# A nanobody against MlaD, one side chain at a time

The surface this nanobody covers is made mostly of loops, with a little β-strand alongside. It offers phenylalanines, valines and prolines to pack against, along with backbone groups available for hydrogen bonds. It belongs to MlaD, an outer membrane lipid asymmetry maintenance protein from Gammaproteobacteria, and the sequence used may be just one domain.

Target sequence: NTYRLTAEFDNIGSLKVRSPVKVGGVVVGRVEAIALNPKNLLPTVTLAIDSQFNQFPENSSLQILTSGLIGEQYLSLVPGFVFEDEAMLKEGDRIEDTKSALVLEDL

Starting nanobody (VHH, 116 residues): QVQLQESGGGLVQAGGSLRLSCVASGRTDSISQMVWFRQAPGKERKFVAAIGHGRIRYAESVKGRFTISRDNAKNTVHLQMNSLKPEDTAVYYCHSYDYLTGEQYWGKGTQVTVSS

Modelled complex:
């Protein structure tokens, strides 16, 4: 079983469907879909997260990283701070805090 | 489980400094944060400072005066408190969160008293 989260990025580089989502190096899900937001034309990524990992706070963040020097890109999910009563991410939530990857065509 | 132990509290004159430490032990592999809270007598517990996964946050009332840091062992967090004011008087608690289980952990607290 999985639940879906979404996120927008300025540039997704070479991120693709089935790219892993990791927390501290542990795979917790995969990219399920990539589309353009029709209103702002930014990439929108849909993640399928394994339902056993359901304790990520709503203020968690995502960053696109590369495995090694020329490896595949993946999403790093960084758990947010919990100040006693923080709500957890759930089906359909959007992660607002995102950091795009450094891409070679921008160098 | 995770055990948290605070140290470094005490009595200090206004304008002085103290350095608090919090040591985490036990199963710390999935601990996402170390947070300082404080509670003055008769008041609710309030956020002071947090560190986790390369991010740092401060309460507005302590910005520029307090610095949170993590040592090389990653299981110890410090709160350097400078320019202390009587309103900083409180029991300071260390707090952590396990992002796999949803468990929150609290230390016993350490008293900080700032005299005028």
């Amino acid at each position: 079983n999985t639940y879906r989260l979404t996120a927008e990025f300025d540039n997704i580089g070479s991120l693709k469907v089935r790219s892993p989502v990791k927390v501290g190096g542990v795979v917790v899900g995969r990219v399920e879909a990539i589309a353009l937001n029709p209103k702002n034309l930014l990439p929108t990524v849909t993640l399928a997260i394994d339902s056993q990992f359901n304790q990520f706070p709503e203020n968690s963040s995502l960053q696109i990283l590369t495995s090694g020097l020329i490896g595949e890109q993946y999403l790093s999910l960084v758990p947010g701070f919990v100040f006693e009563d923080e709500a957890m991410l759930k089906e359909g939530d959007r992660i607002e805090d995102t950091k795009s990857a450094l891409v070679l065509e921008d160098l | 489980q995770v055990q948290l132990q605070e140290s470094g509290g005490g009595l200090v004159q206004a304008g002085g400094s103290l350095r608090l430490s919090c040591v985490a032990s036990g199963r710390t592999d999935s601990i996402s944060q170390m947070v300082w809270f404080r509670q003055a007598p008769g008041k609710e517990r309030k956020f002071v400072a947090a560190i986790g996964h390369g991010r740092i946050r401060y309460a507005e009332s302590v910005k520029g005066r307090f610095t949170i840091s993590r040592d090389n062992a990653k299981n110890t967090v410090h709160l350097q408190m400078n320019s202390l004011k009587p309103e900083d008087t409180a029991v300071y608690y260390c707090h952590s969160y396990d992002y796999l289980t949803g468990e929150q952990y609290w230390g016993k607290g350490t008293q900080v008293t700032v005299s005028s």

All structures here are models, and every effect on binding is predicted from them rather than measured. Residues are numbered sequentially along each chain, with no antibody numbering scheme. Each variant carries one replacement in the binder and is compared with the working design, the best one up to that point.

## CDR3 beside target Q55

The first replacement is T101->N, at a CDR3 threonine that only grazes target Q55. Predicted binding is essentially unchanged, so the starting sequence remains the working design. The asparagine brushes Q55 just as lightly. Both side chains are small and polar, and neither seems close enough to make much use of its hydrogen-bonding groups.

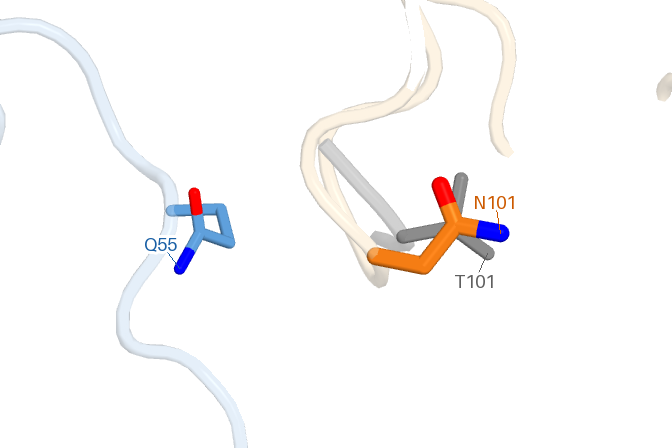
Binder T101->N near target Q55, with the old side chain in gray, the new one in orange and target residues in blue. These views use one predicted model apiece and draw its polar contacts as dashes; the description keeps to bonds found in a majority of the models.

T101->V keeps the branched shape of that threonine but swaps its hydroxyl for a methyl group, again at the faint contact with target Q55. The change is computed to be neutral, and T101 stays. Valine also makes only glancing contact. Since an amide, a hydroxyl and a small hydrocarbon all fare alike, this position probably contributes little to the interface.

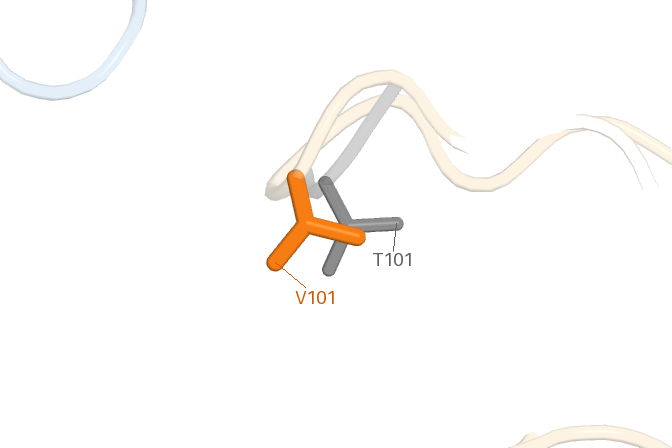
Binder T101->V, with no target residue near enough to be drawn.

Y97->Q replaces a CDR3 tyrosine that hydrogen-bonds to the backbone of target Q55 and packs against target P57 and V82. The result is a large predicted loss. The variant has no reliable modelled pose, so its contacts cannot be read. Glutamine can form hydrogen bonds, but it is shorter and more flexible, and it probably cannot stand in for a flat ring lying against nonpolar side chains.

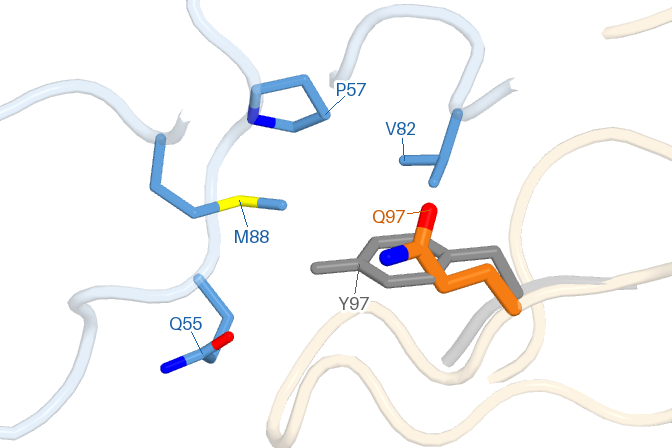
Binder Y97->Q, laid onto the earlier design's pose, with target Q55, P57, V82 and M88.

With Y97->L, the tyrosine's link to the target Q55 backbone and its packing on P57 and V82 are left to a purely nonpolar side chain. Predicted affinity falls sharply, and the model finds no convincing placement for the binder. Hydrophobicity alone appears insufficient, perhaps because leucine has neither the reach nor a polar tip.

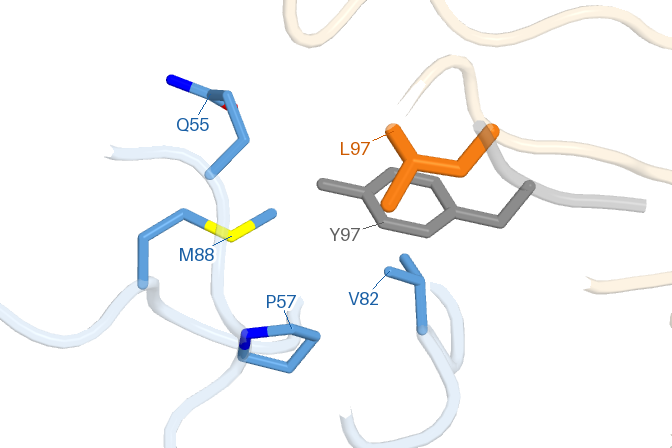
Binder Y97->L with target Q55, P57, V82 and M88.

Y97->R puts a long, positively charged side chain at the same junction of target Q55, P57 and V82. This variant is expected to be a much weaker binder, and its pose is uncertain too. Arginine has length and hydrogen-bond donors, but a flexible, charged group is likely a poor match for proline and valine. Binder Y97 stays.

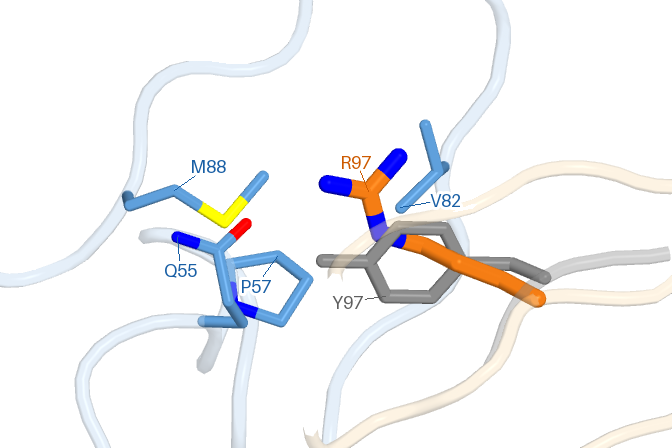
Binder Y97->R with target Q55, P57, V82 and M88.

Further along CDR3, G102->N adds a side chain to a glycine that lies just within reach of target Q55. It is computed to be strongly unfavorable and is not kept. No dependable pose emerges, and such a slight original contact does not explain the result. Glycine may permit a tight turn here, or there may be no room for a side chain.

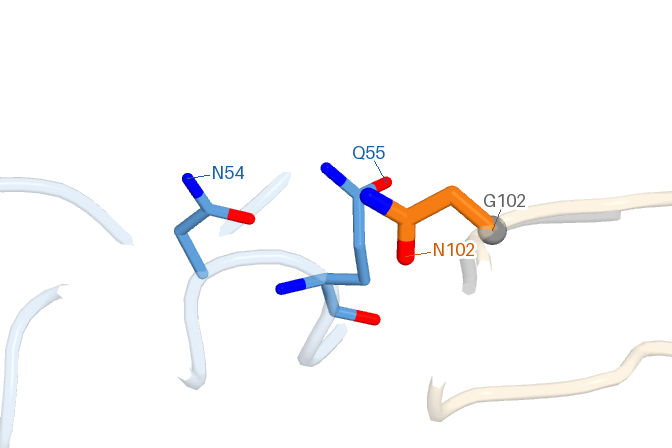
Binder G102->N, laid onto the earlier design's pose, with target N54 and Q55.

## The loops around target F53, P79 and F81

In CDR2, G52->R introduces a large side chain where glycine makes only marginal contact with target F81. Predicted binding is far weaker, and the working design keeps its glycine. The complex cannot be modelled with confidence. One plausible reading is that the absence of a side chain lets this loop sit close to the target's ring.

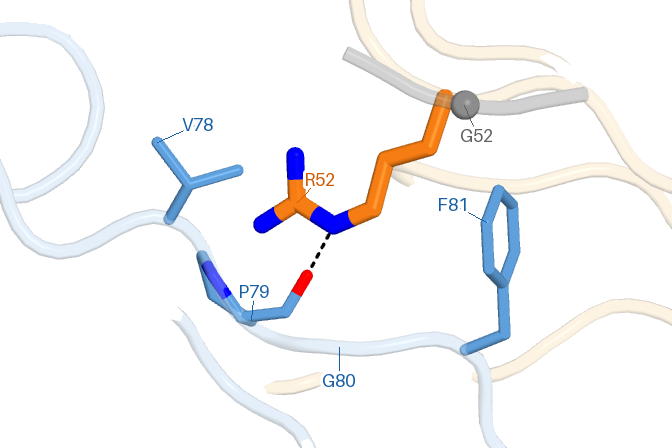
Binder G52->R with target V78, P79, G80 and F81.

L100->R changes the CDR3 leucine that rests against target F53. A large predicted loss follows, with no trustworthy pose, so L100 remains. Leucine against phenylalanine is a typical hydrophobic contact. Arginine can stack on aromatic rings in the right geometry, but here it probably gives up that packing and brings a charge that prefers water.

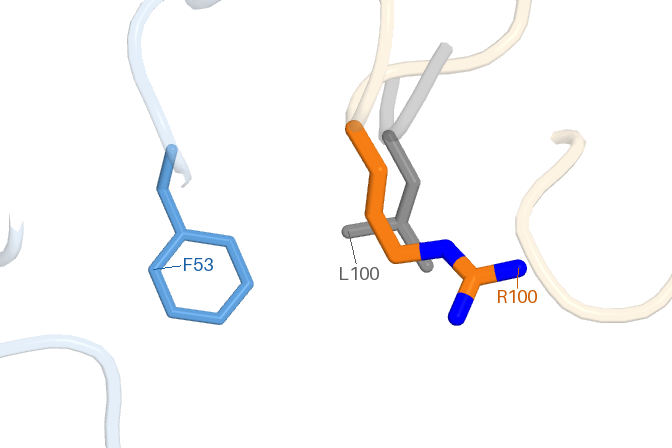
Binder L100->R with target F53.

G52->V places a compact, branched side chain at the CDR2 glycine that skims target F81. The variant is expected to be a weaker binder and is set aside. Valine does pack on F81, and binder R55 gains a salt bridge to target D97. However, R55 loses its own packing on F81, and binder V35 loses contact with target F83. As with arginine, adding bulk at position 52 seems to disturb the surrounding fit, so a new contact need not be a net benefit.

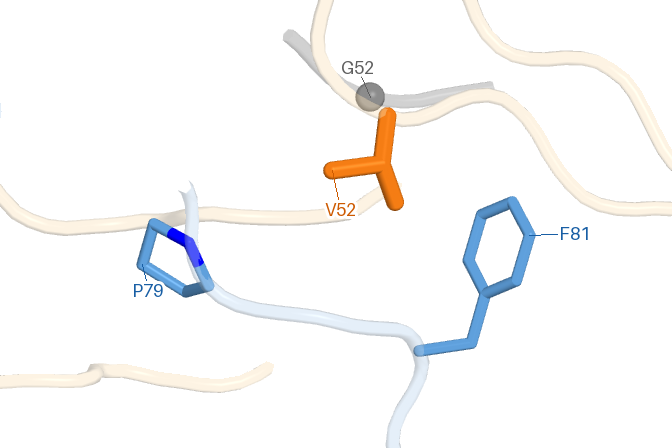
Binder G52->V with target P79 and F81.

In CDR1, S32->L enlarges a serine that sits against target P79. Predicted affinity falls, and S32 is retained. The leucine makes no consistent contact with the target, and binder Y97 slips off target P57. Although leucine and proline are chemically compatible, the space here seems better suited to a small side chain.

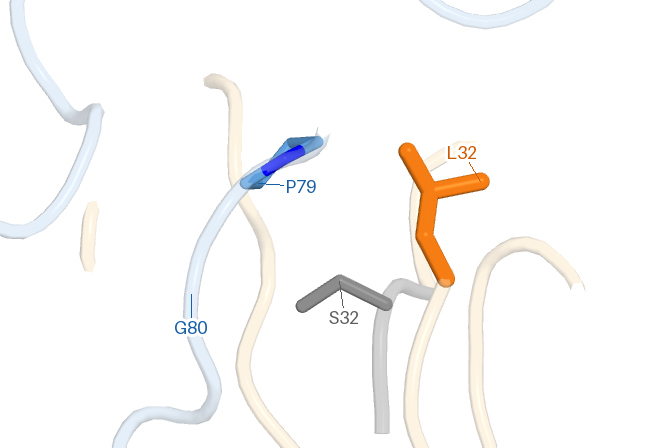
Binder S32->L with target P79 and G80.

## CDR2 along target F81

R55->N shortens a CDR2 arginine that hydrogen-bonds to the backbone of target P79 and packs on target F81. This is a predicted gain, and the variant becomes the working design. Asparagine keeps the F81 packing but not the hydrogen bond. Binder H53 also loses its packing on target V78 and P79, and binder Y97 loses its packing on target P57, so the contacts do not account for the improvement. A short, neutral side chain may simply be cheaper to hold against the ring than a long, charged one.

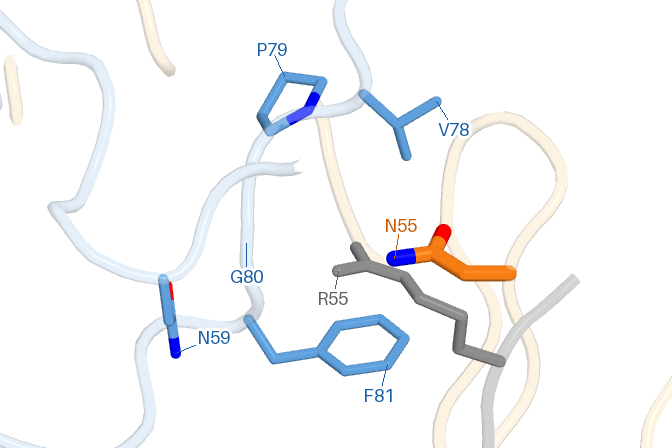
Binder R55->N with target N59, V78, P79, G80 and F81.

G52->R is now tried with binder N55 in place, the glycine still only grazing target F81. The replacement is computed to be highly unfavorable, once more without a credible pose, and is dropped. Removing the nearby arginine does not make room for one here, which suggests that the constraint belongs to position 52 itself.

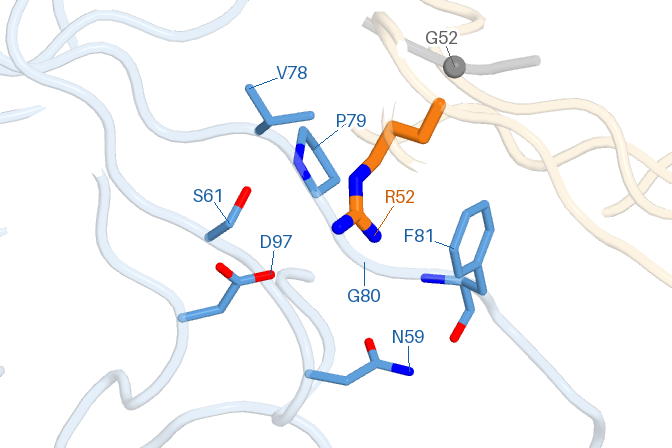
Binder G52->R in the N55 design, with target N59, S61, V78, P79, G80, F81 and D97.

R57->N shortens the other CDR2 arginine, which in the working design lies against both target F81 and F83. Predicted binding is weaker, so R57 stays. Asparagine reaches F81 but not F83, and new packing of binder Y97 on target P57 and binder Q104 on target V82 does not make up the difference. Arginine's length probably lets it span the rings. The same swap can thus have opposite effects at positions only two residues apart.

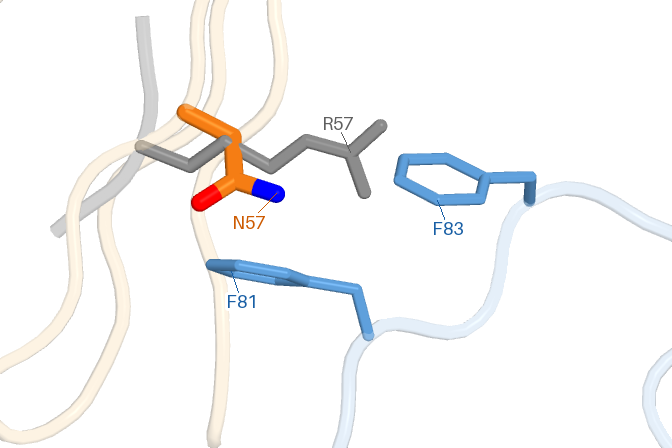
Binder R57->N with target F81 and F83.

I51->L rearranges the branching of a CDR2 residue that has only a fleeting contact with target F81. Predicted affinity holds about level, and the working design keeps I51. Leucine is equally distant from the ring. Elsewhere, binder Y97, Y99 and Q104 pick up packing on target P57, P79 and V82, respectively. These contacts bring no evident advantage, and position 51 itself probably does little at the interface.

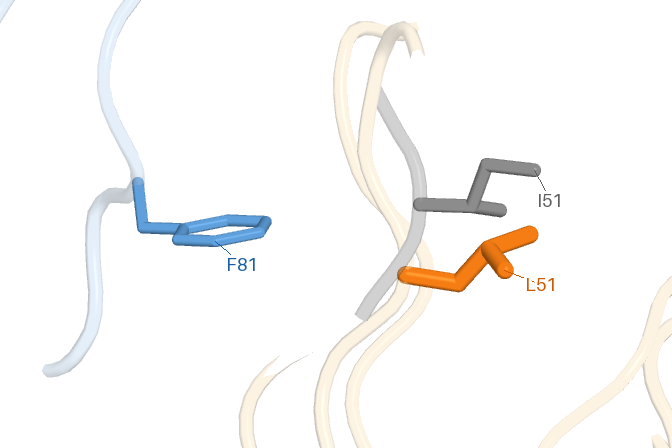
Binder I51->L with target F81.

## CDR3 and CDR2 on either side of target V82

Y97->L is repeated in the N55 design, where the tyrosine still bonds to the target Q55 backbone and packs on V82 but no longer on P57. Predicted affinity drops steeply, no pose is well supported, and the tyrosine is kept. Its importance therefore seems to lie with Q55 and V82 more than with P57.

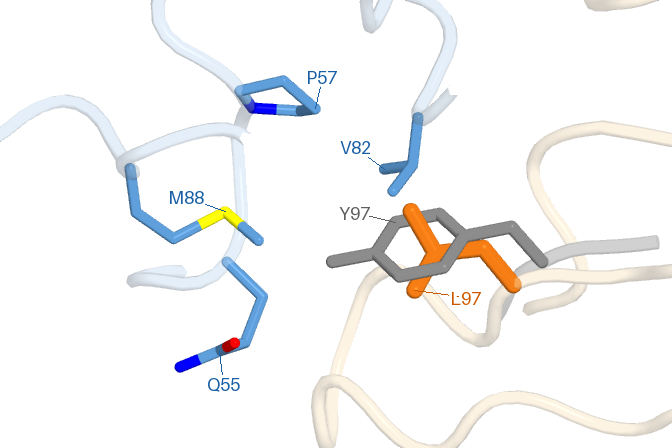
Binder Y97->L in the N55 design, with target Q55, P57, V82 and M88.

H53->W enlarges a CDR2 histidine that now only brushes target V23, G24, V78 and P79. There is no clear predicted gain or loss, and H53 stays. Tryptophan settles against target G24, while binder Y97 and Y99 gain packing on target P57 and P79. The site appears to have room for a bigger ring without rewarding it, as might be expected at the rim of an interface.

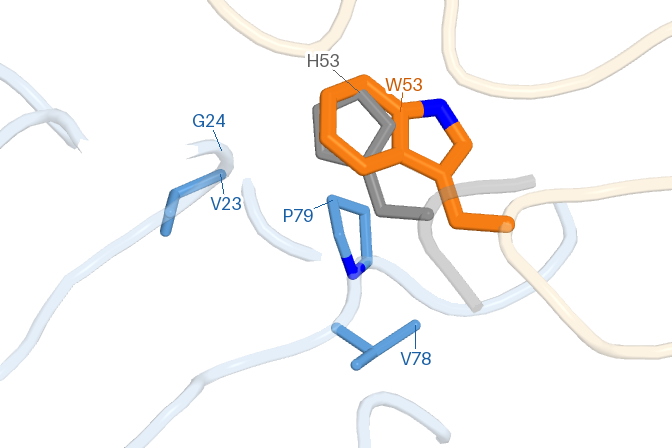
Binder H53->W with target V23, G24, V78 and P79.

R57->Y offers an aromatic ring in place of the arginine lying across target F81 and F83. This variant is expected to be a far weaker binder and is not carried forward. The model cannot place it reliably. Aromatic neighbors do not guarantee a fit for another ring. Taken with the asparagine result, this suggests that the position needs both length and flexibility, and perhaps the positive charge.

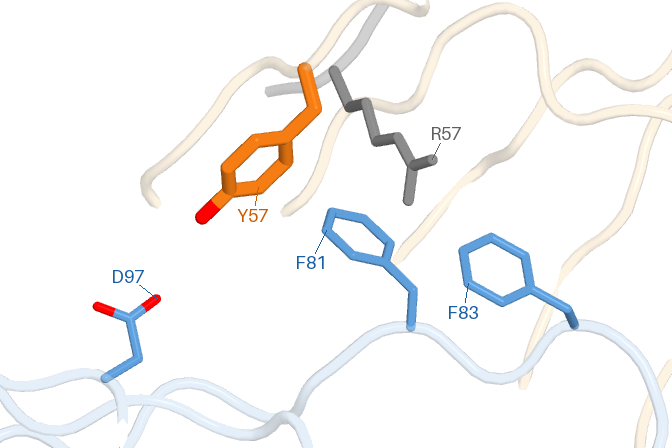
Binder R57->Y with target F81, F83 and D97.

Y97->D puts a short acid where the binder's tyrosine meets the target Q55 backbone and V82. The predicted loss is large, the pose is unresolved, and Y97 remains. Aspartate supplies little nonpolar surface and cannot normally donate a hydrogen bond. All the replacements tried here are consistent with a need for tyrosine's combination of a rigid ring and a polar tip, though none separates the two.

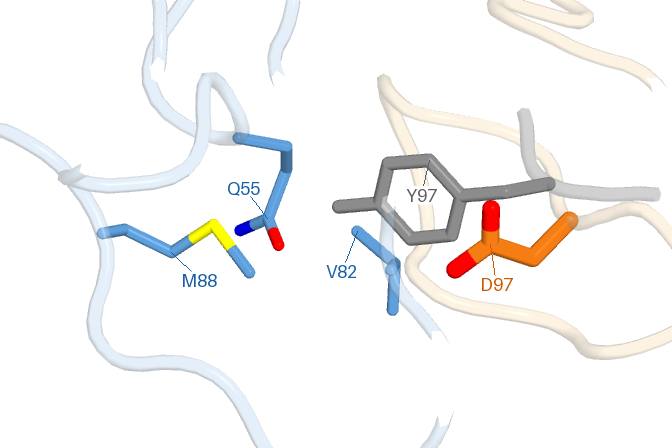
Binder Y97->D, laid onto the earlier design's pose, with target Q55, V82 and M88.

At the base of CDR3, H95->Q replaces a histidine that, in the working design, hydrogen-bonds to the backbone of target V82. Predicted binding is stronger, and the replacement joins N55 in the working design. Glutamine keeps the bond to V82, and binder Y99 gains packing on target F53. The more flexible amide may satisfy the backbone with less strain than a ring can, letting CDR3 settle closer to the target.

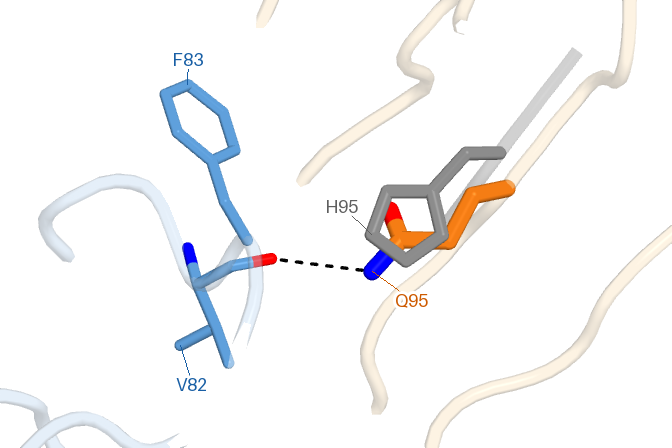
Binder H95->Q with target V82 and F83.

## The whole interface

The best design overall carries R55->N and H95->Q. It is expected to be a much stronger binder than the starting nanobody, and its interface is modelled with confidence.

Final sequence: QVQLQESGGGLVQAGGSLRLSCVASGRTDSISQMVWFRQAPGKERKFVAAIGHGNIRYAESVKGRFTISRDNAKNTVHLQMNSLKPEDTAVYYCQSYDYLTGEQYWGKGTQVTVSS

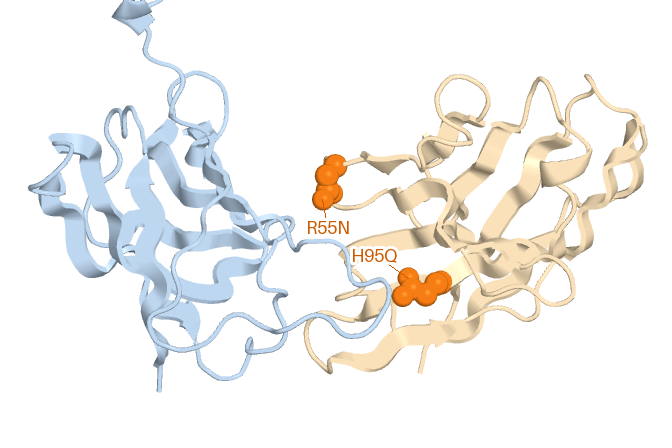
The final complex, with the target in pale blue, the binder in pale orange and the side chains that differ from the start as orange spheres.

The predictions favor a binder that covers the target's exposed phenylalanines while pairing with the backbone nearby. Target F81 is met by binder Q33, A50, N55 and R57, and target F83 by binder V35, F37, F47 and A50. Binder Y99 packs on target V23, F53 and F56, with binder L100 also on F53. Hydrogen bonds run from binder Q33 and Q95 to the target V82 backbone, from binder Y97 to that of Q55, and from binder Q104 to that of E84. Several of these binder residues, including the framework ones, are never varied, so their roles rest on the modelled contacts alone.

Among the binder positions tested, the predictions favor tyrosine at 97, nonpolar leucine at 100, a long arginine at 57, a small serine at 32, glycine at 52 and 102, and neutral amides at 55 and 95. Positions 51, 53 and 101 tolerate the replacements tried, with no predicted benefit. The changes to avoid are adding side chains at the two glycines, enlarging position 32, putting arginine at 100, shortening or stiffening 57, and giving up the tyrosine at 97. Extra contacts alone are a poor guide on this surface, where both predicted gains come from a neutral amide that preserves an existing contact.